Researcher: The target is a site-specific integrase from Actinomycetes, possibly just one domain of it.

Target sequence: MHVQAVKTGGIVSSVVLVGPDGEPVPPVTRFLRYVLDSGRSPNTALAYGYDLRLVFEFFAERGIDWREFRPSLALELLGWLRRRPVRGPAQRLGLSSVGSGGWLLAPASVARVLAAVWSFYDWAIVAELVTGENPMRRPRDVALAMVAERHRPFMGNASR

Starting binder: MTYDELFDALREADDEDFDDVLDALEEKLEADGIPASDFADVARVWRKEGNNEMVNALLGAMEVYLEEQQ

The predicted pose of the binder on its target:
């Protein structure tokens, strides 16, 4: 997979994640459109594109439907990112050296990739492309917030 | 300490205690054969950024993973 910037008049007008078949990856390309349309910079959309490329390569290698969201997915991806040596000395994407003469993604780069996953799925849930709630984002609804916040100090929130 | 106690302590830890509690959790995971150094490093990155929502999400993911191992 690769990230492609589409330029109009020398200005990045869209960012596309292109699959191995040469076709856009629809959920990622749609998310990147949302990022641009929300007023974020083209560099921000490109950074998401590069991070989500790794995520969708992981899905393809494991035969995972991207709609299958579960809390342990982050840990599976984390293990996969740590096992992917960066090939060749010219490929440096926030690397840390390992004693065996290979290069692995640095913790900050792994954290950034995982943060991109959370942002993508938050969007996908709001866009109604996946069902359920993000189990990592507590609902802000008064009924659900009241249950969670009844176990917290009184100053925990405005809604209970 | 049990896993439940460690996860609860991590969610309530202030900045002074967070690293020590996380080290204890990491040691317990490694003793159970679960590689944890990268999990812990990512949690520290987000904690330093003040992104406690993502720290709590990562802790929850590990809790689910541990339940699946039983």
């Amino acid at each position: 997979m690769h990230v492609q910037a589409v330029k109009t008049g020398g200005i990045v007008s869209s960012v596309v994640l292109v699959g191995p078949d040469g076709e856009p990856v629809p959920p990622v390309t749609r998310f990147l459109r949302y990022v641009l349309d929300s007023g974020r910079s083209p560099n921000t959309a490109l950074a998401y594109g590069y991070d989500l490329r790794l995520v969708f390569e992981f899905f393809a290698e494991r035969g995972i439907d991207w709609r299958e969201f579960r809390p342990s997915l982050a840990l599976e991806l984390l293990g996969w990112l740590r096992r992917r040596p960066v090939r060749g000395p010219a490929q440096r994407l926030g690397l840390s050296s390992v004693g065996s003469g290979g290069w692995l993604l640095a913790p900050a780069s792994v954290a950034r990739v995982l943060a991109a996953v959370w942002s993508f799925y938050d969007w996908a849930i709001v866009a109604e492309l996946v069902t359920g709630e993000n189990p990592m984002r507590r609902p802000r609804d008064v009924a659900l917030a009241m249950v969670a916040e009844r176990h917290r100090p009184f100053m925990g929130n405005a809604s209970r | 300490m049990t896993y439940d106690e460690l996860f609860d302590a991590l969610r309530e830890a202030d900045d002074e205690d967070f690293d020590d509690v996380l080290d204890a959790l990491e040691e317990k995971l490694e003793a159970d054969g679960i590689p944890a150094s990268d999990f812990a490093d990512v949690a520290r990155v987000w904690r330093k950024e003040g992104n406690n929502e993502m720290v709590n999400a990562l802790l929850g993911a590990m809790e689910v993973y541990l339940e699946e191992q039983q």

Modeller: All structures and binding outcomes here come from computed predictions, not measurements.

Researcher: What happens when the first step changes the binder's tyrosine 65 to phenylalanine?

Modeller: The modelled interaction is essentially unchanged, so the starting design remains the running best. The pose shifts, but both rings lie against the target's Ser72 and Leu75, suggesting that the hydroxyl adds little.

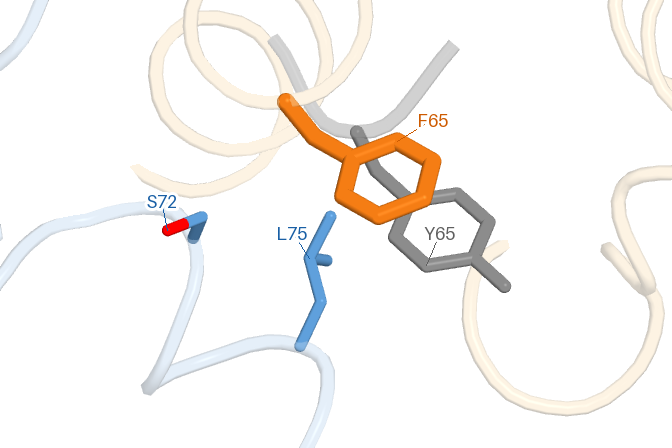
Tyrosine 65 to phenylalanine beside the target's Ser72 and Leu75, with the old side chain gray, the new one orange and target residues blue. Dashes in these pictures mark polar contacts in a single prediction; the text follows the consensus of the predictions, so the two can differ.

Researcher: What about glutamate 53 to lysine?

Modeller: Predicted binding is stronger, and this becomes the running best. Glu53 forms a salt bridge with the target's Arg137, whereas lysine only grazes the target's Trp118. The binder's Trp46 also loses contact with the target's Ala115. These contacts don't explain the gain.

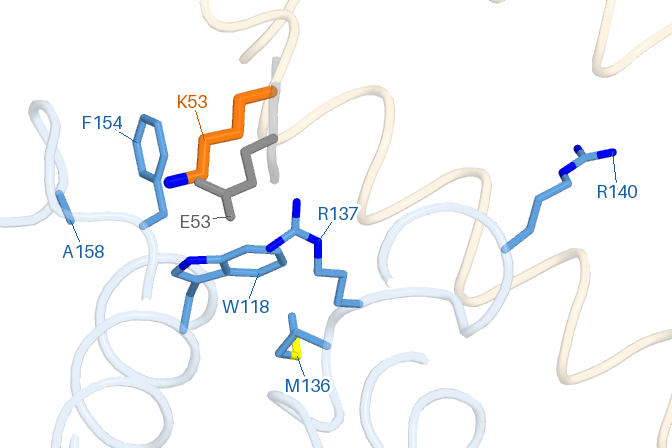
Glutamate 53 to lysine, with target residues including Trp118, Met136, Arg137 and Arg140.

Researcher: With Lys53 in place, how does glutamate 67 to tyrosine fare?

Modeller: The calculation has no clear preference, so Glu67 stays. It has no steady partner, while tyrosine reaches the target's Met146 in a shifted pose. The binder's Arg11 also leaves the like-charged Arg138 of the target, but together these changes bring no evident benefit.

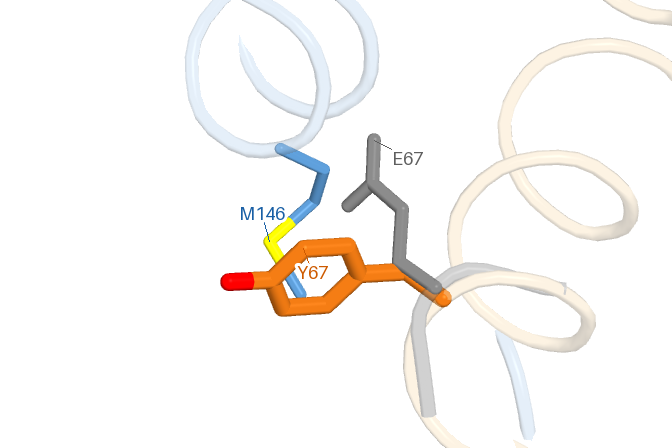
Glutamate 67 to tyrosine near the target's Met146, with the old binder laid onto the new pose.

Researcher: And valine 42 to alanine, in the binder's third helix?

Modeller: The modelled interaction gets weaker, and the running best keeps valine. Its branched side chain nestles against the target's Leu78, Val110 and Ala111, while alanine reaches only Leu78. The smaller residue probably leaves this hydrophobic patch underfilled.

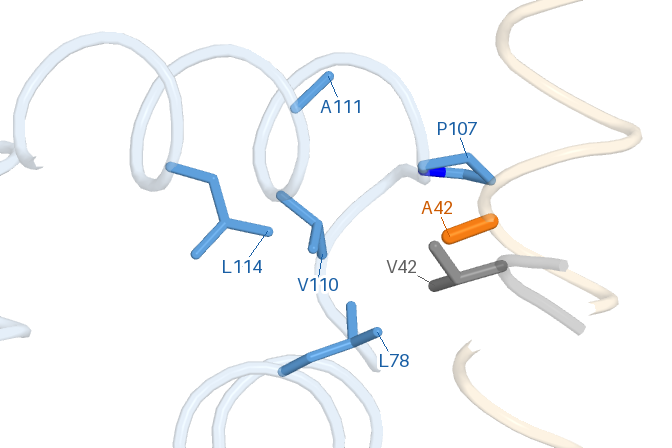
Valine 42 to alanine among the target's Leu78, Pro107, Val110, Ala111 and Leu114.

Researcher: What does aspartate 38 to valine do, a turn earlier in that helix?

Modeller: It is disfavored by the calculation and is dropped. Both residues touch the target's Leu78 and Arg82, but only aspartate forms salt bridges with Arg82 and Arg83. The pose shifts, and the binder's Val42 loses Leu78. Nonpolar contact seems a poor substitute for charge pairing here.

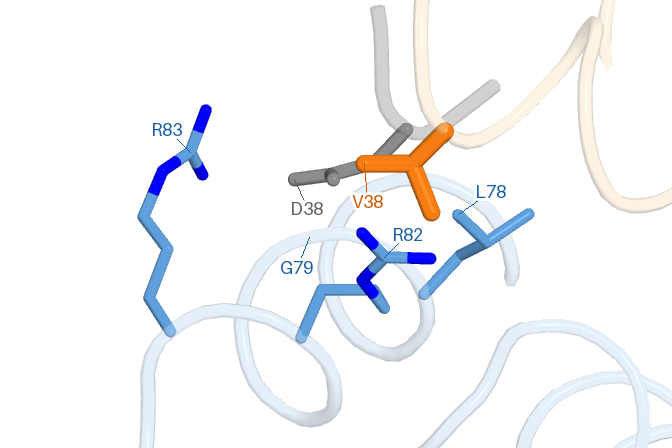
Aspartate 38 to valine beside the target's Leu78, Arg82 and Arg83.

Researcher: Suppose we take tyrosine 65 to arginine?

Modeller: Predicted binding stays about level, so tyrosine remains. Arginine still meets the target's Leu75, presumably through its long carbon stem, but not Ser72. The binder's Val45 gains contact with the target's Ala111, while Asp38 loses its bridge to the target's Arg83. An aromatic ring appears optional at position 65.

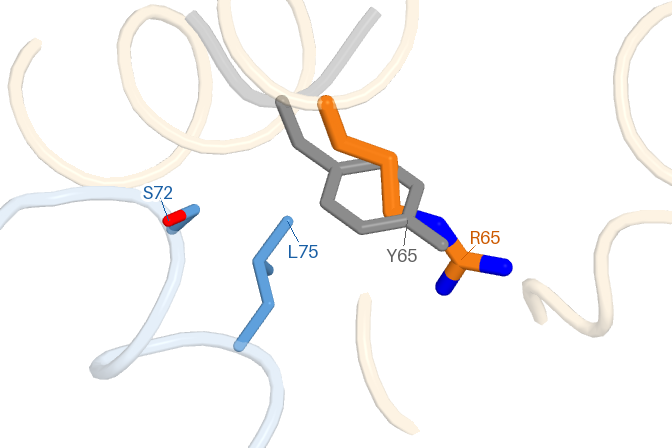
Tyrosine 65 to arginine next to the target's Ser72 and Leu75.

Researcher: How about glutamate 67 to arginine?

Modeller: It makes little difference to the calculation, and the running best stands. Where glutamate has no steady contact, arginine brushes the target's Pro139, which the binder's Val64 now also touches. Even reversing the charge is tolerated, suggesting that position 67 contributes little in this design.

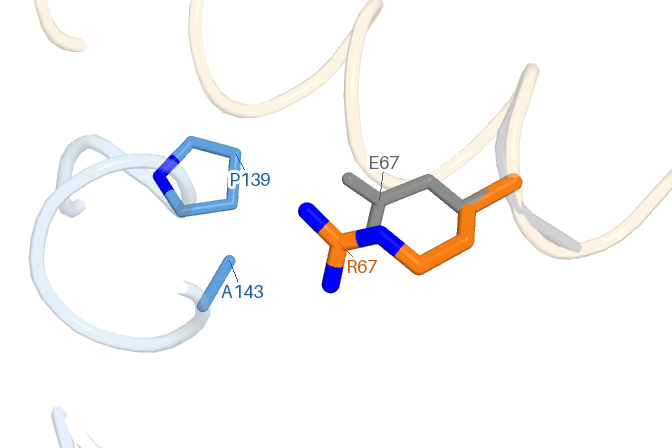
Glutamate 67 to arginine near the target's Pro139 and Ala143, with the old binder laid onto the new pose.

Researcher: What comes of methionine 62 to aspartate, in the fourth helix?

Modeller: Predicted binding is much weaker, and methionine stays. Met62 rests on the target's Leu75, but the variant cannot be placed reliably, so its contacts are uncertain. A short, charged side chain would plausibly be costly to bury against leucine.

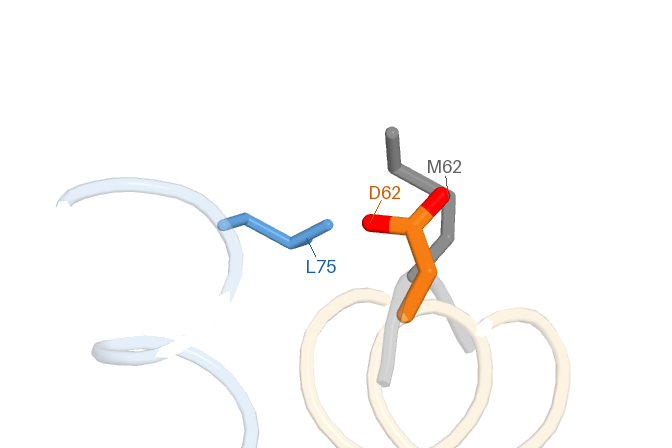
Methionine 62 to aspartate beside the target's Leu75, with the variant laid onto the earlier design's pose.

Researcher: And alanine 57 to glycine?

Modeller: The calculation disfavors it, so Ala57 is retained. Its methyl group sits against the target's Trp118, whereas glycine only skims Met136. Losing that small hydrophobic contact may matter, and glycine also tends to destabilize helices.

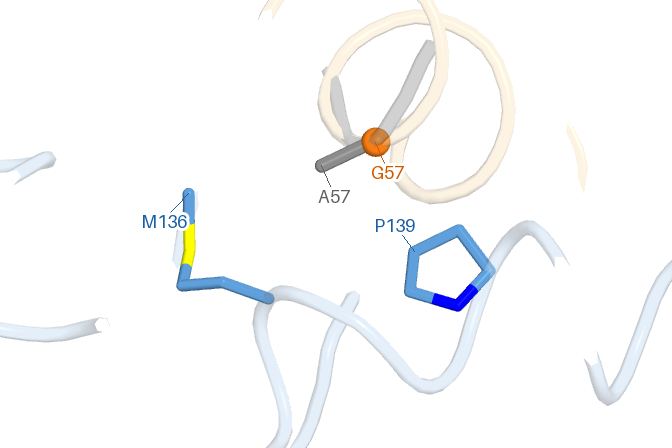
Alanine 57 to glycine near the target's Met136 and Pro139, with the old binder laid onto the new pose.

Researcher: Where does methionine 54 to alanine leave us?

Modeller: With a weaker modelled interaction and the same running best. Methionine spans the target's Ala115 and Trp118, while alanine hardly reaches Trp118. The binder's Val64 picks up the target's Arg138 and Arg11 moves away from it, but this apparently cannot replace the lost hydrophobic coverage.

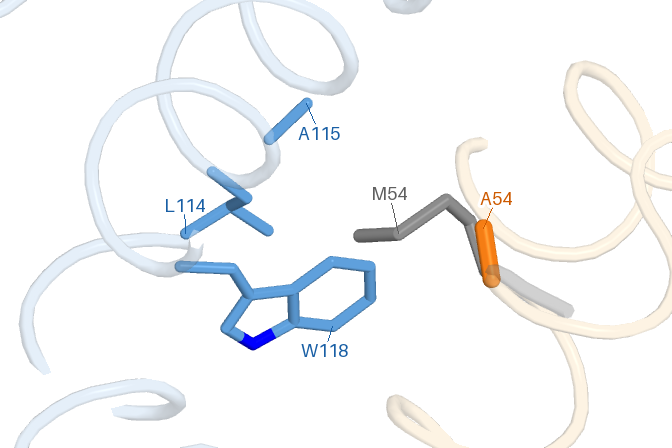
Methionine 54 to alanine facing the target's Leu114, Ala115 and Trp118.

Researcher: What is the effect of tryptophan 46 to phenylalanine?

Modeller: The modelled interaction gets much stronger, making this the running best, with Lys53 carried along. Both rings contact the target's Ala111 and Leu114, so the contact changes lie elsewhere. The binder's Phe39 gains the target's Leu75, Val45 gains Ala111, and Arg11 forms a salt bridge with Asp141, although Asp38 loses Leu78. The smaller ring may let the third helix settle more snugly.

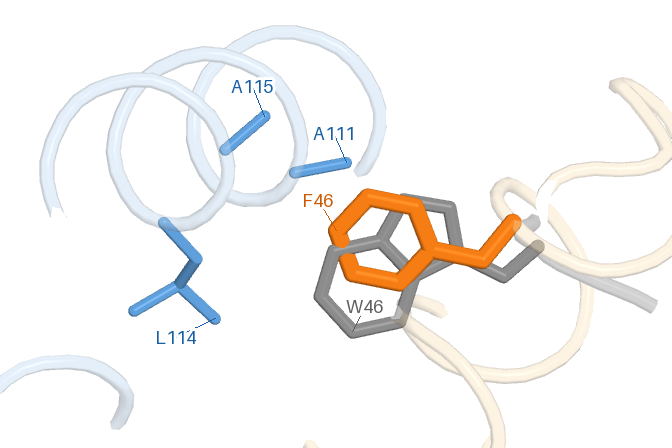
Tryptophan 46 to phenylalanine against the target's Ala111, Leu114 and Ala115.

Researcher: On that design, what does alanine 43 to valine give?

Modeller: No appreciable change in predicted binding, so alanine stays. Neither residue makes steady contact with the target. The binder's Leu58 gains the target's Leu78, Glu63 loses Arg138, and Arg11 trades its Asp141 bridge for contact with Arg138. That bridge may therefore be dispensable.

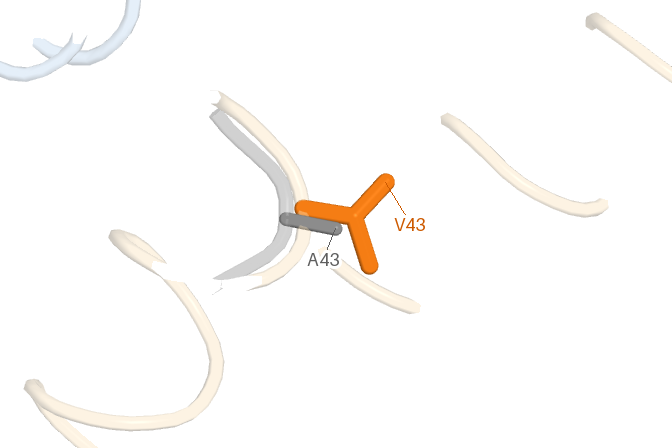
Alanine 43 to valine, with no target residue close enough to be drawn.

Researcher: How does aspartate 38 to glutamine compare?

Modeller: Predicted binding is weaker, and the edit is set aside. Glutamine still touches the target's Arg82 but cannot keep the salt bridge. The pose shifts, and the binder's Arg11 loses the target's Asp141. With neutral polar and nonpolar replacements both disfavored, the negative charge is probably what counts.

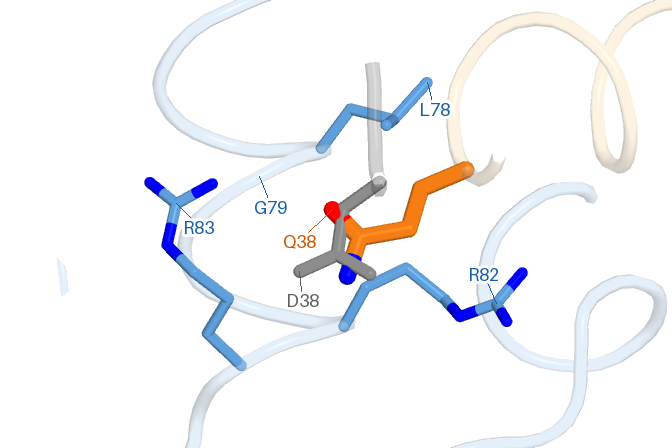
Aspartate 38 to glutamine alongside the target's Leu78, Arg82 and Arg83.

Researcher: What about methionine 62 to phenylalanine?

Modeller: The modelled interaction weakens, so the running best keeps Met62. Either residue touches the target's Leu75, but with the ring present, the binder's Phe39 loses Leu75 and Arg11 leaves Arg138 and Asp141. Meanwhile, the binder's Glu63 and Val64 gain the target's Arg140 and Ala143, respectively. Taken with the aspartate result, this suggests the site needs flexibility as well as hydrophobicity.

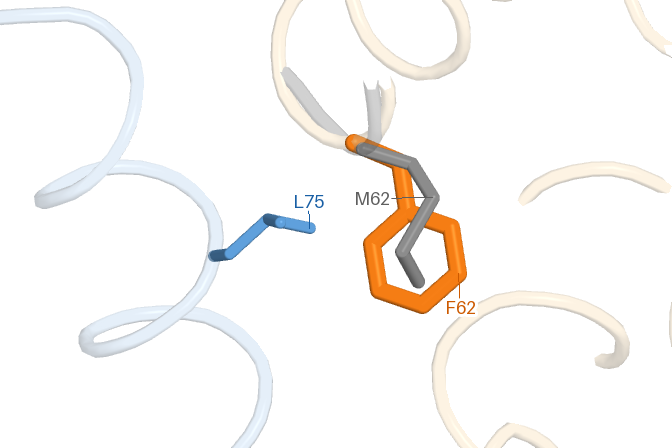
Methionine 62 to phenylalanine by the target's Leu75, with the old binder laid onto the new pose.

Researcher: And glycine 60 to alanine?

Modeller: It is neither favored nor disfavored by the calculation, so glycine remains. The added methyl turns a glancing touch on the target's Arg138 into a fuller contact. The binder's Arg11 again swaps the target's Asp141 for contact with Arg138. There seems to be room for a methyl, but little need for one.

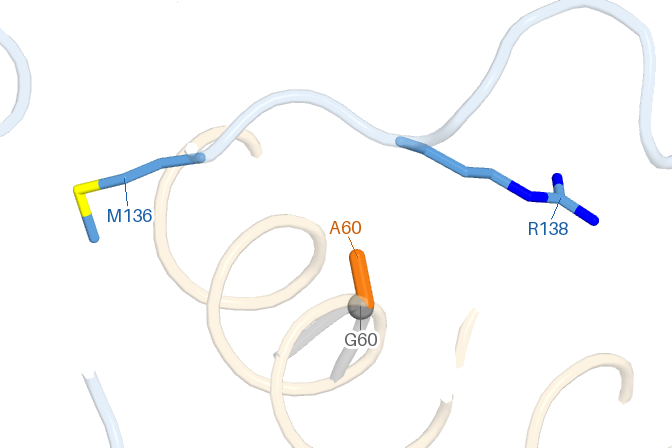
Glycine 60 to alanine near the target's Met136 and Arg138.

Researcher: What happens with valine 64 to glutamate?

Modeller: The calculation favors it, and it becomes the running best. Valine lies against the target's Pro71 and Arg138. Glutamate keeps Pro71, forms a salt bridge with Arg70, and hydrogen-bonds to both the side chain and backbone of Ser72. The binder's Glu67 now pairs with the target's Arg138, while Arg11 moves away from that like charge. A carboxylate likely suits this spot because it can accept hydrogen bonds while balancing the arginine's charge.

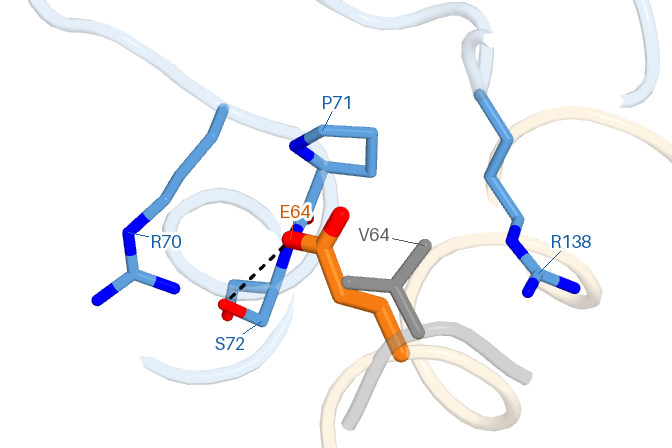
Valine 64 to glutamate among the target's Arg70, Pro71, Ser72 and Arg138.

Researcher: Which design is best overall?

Modeller: The one combining glutamate 53 to lysine, tryptophan 46 to phenylalanine and valine 64 to glutamate. Its predicted binding is much stronger than the starting design's, and its interface is modelled with confidence.

Final binder: MTYDELFDALREADDEDFDDVLDALEEKLEADGIPASDFADVARVFRKEGNNKMVNALLGAMEEYLEEQQ

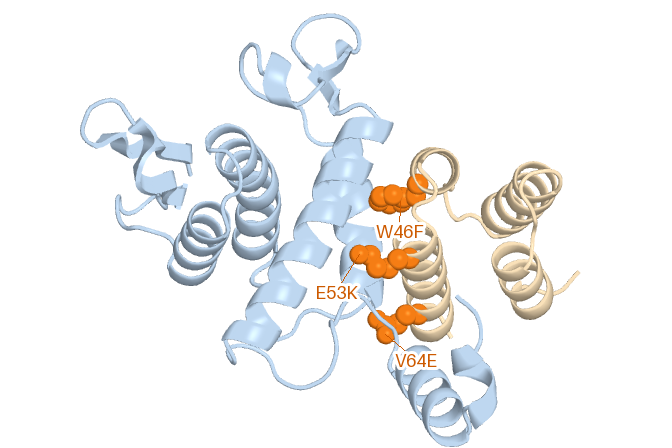
The whole final complex, with the target pale blue, the binder pale orange and side chains that differ from the start as orange spheres.

Researcher: So what does this target want from a binder?

Modeller: The predictions favor a well-fitted hydrophobic center flanked by acidic residues. On the binder's third helix, Val42 and Phe46 together cover the target's Leu78, Val110, Ala111 and Leu114, with phenylalanine much preferred to tryptophan. On the fourth, Met54 and Ala57 meet the target's Trp118, and flexible Met62 meets Leu75.

Negative charge is favored at binder position 38, facing the target's Arg82 and Arg83, and at 64, facing Arg70 and Ser72. The binder's Glu63, Glu67 and Glu68 also pair with target arginines in the final model, though their individual value is not established. Position 53 is an exception, preferring lysine to glutamate for unclear reasons. Positions 43, 60, 65 and 67 tolerate the replacements tried.

The calculations argue against shrinking binder residues 42, 54 or 57, removing the charge at 38, or putting a rigid ring or, above all, aspartate at 62.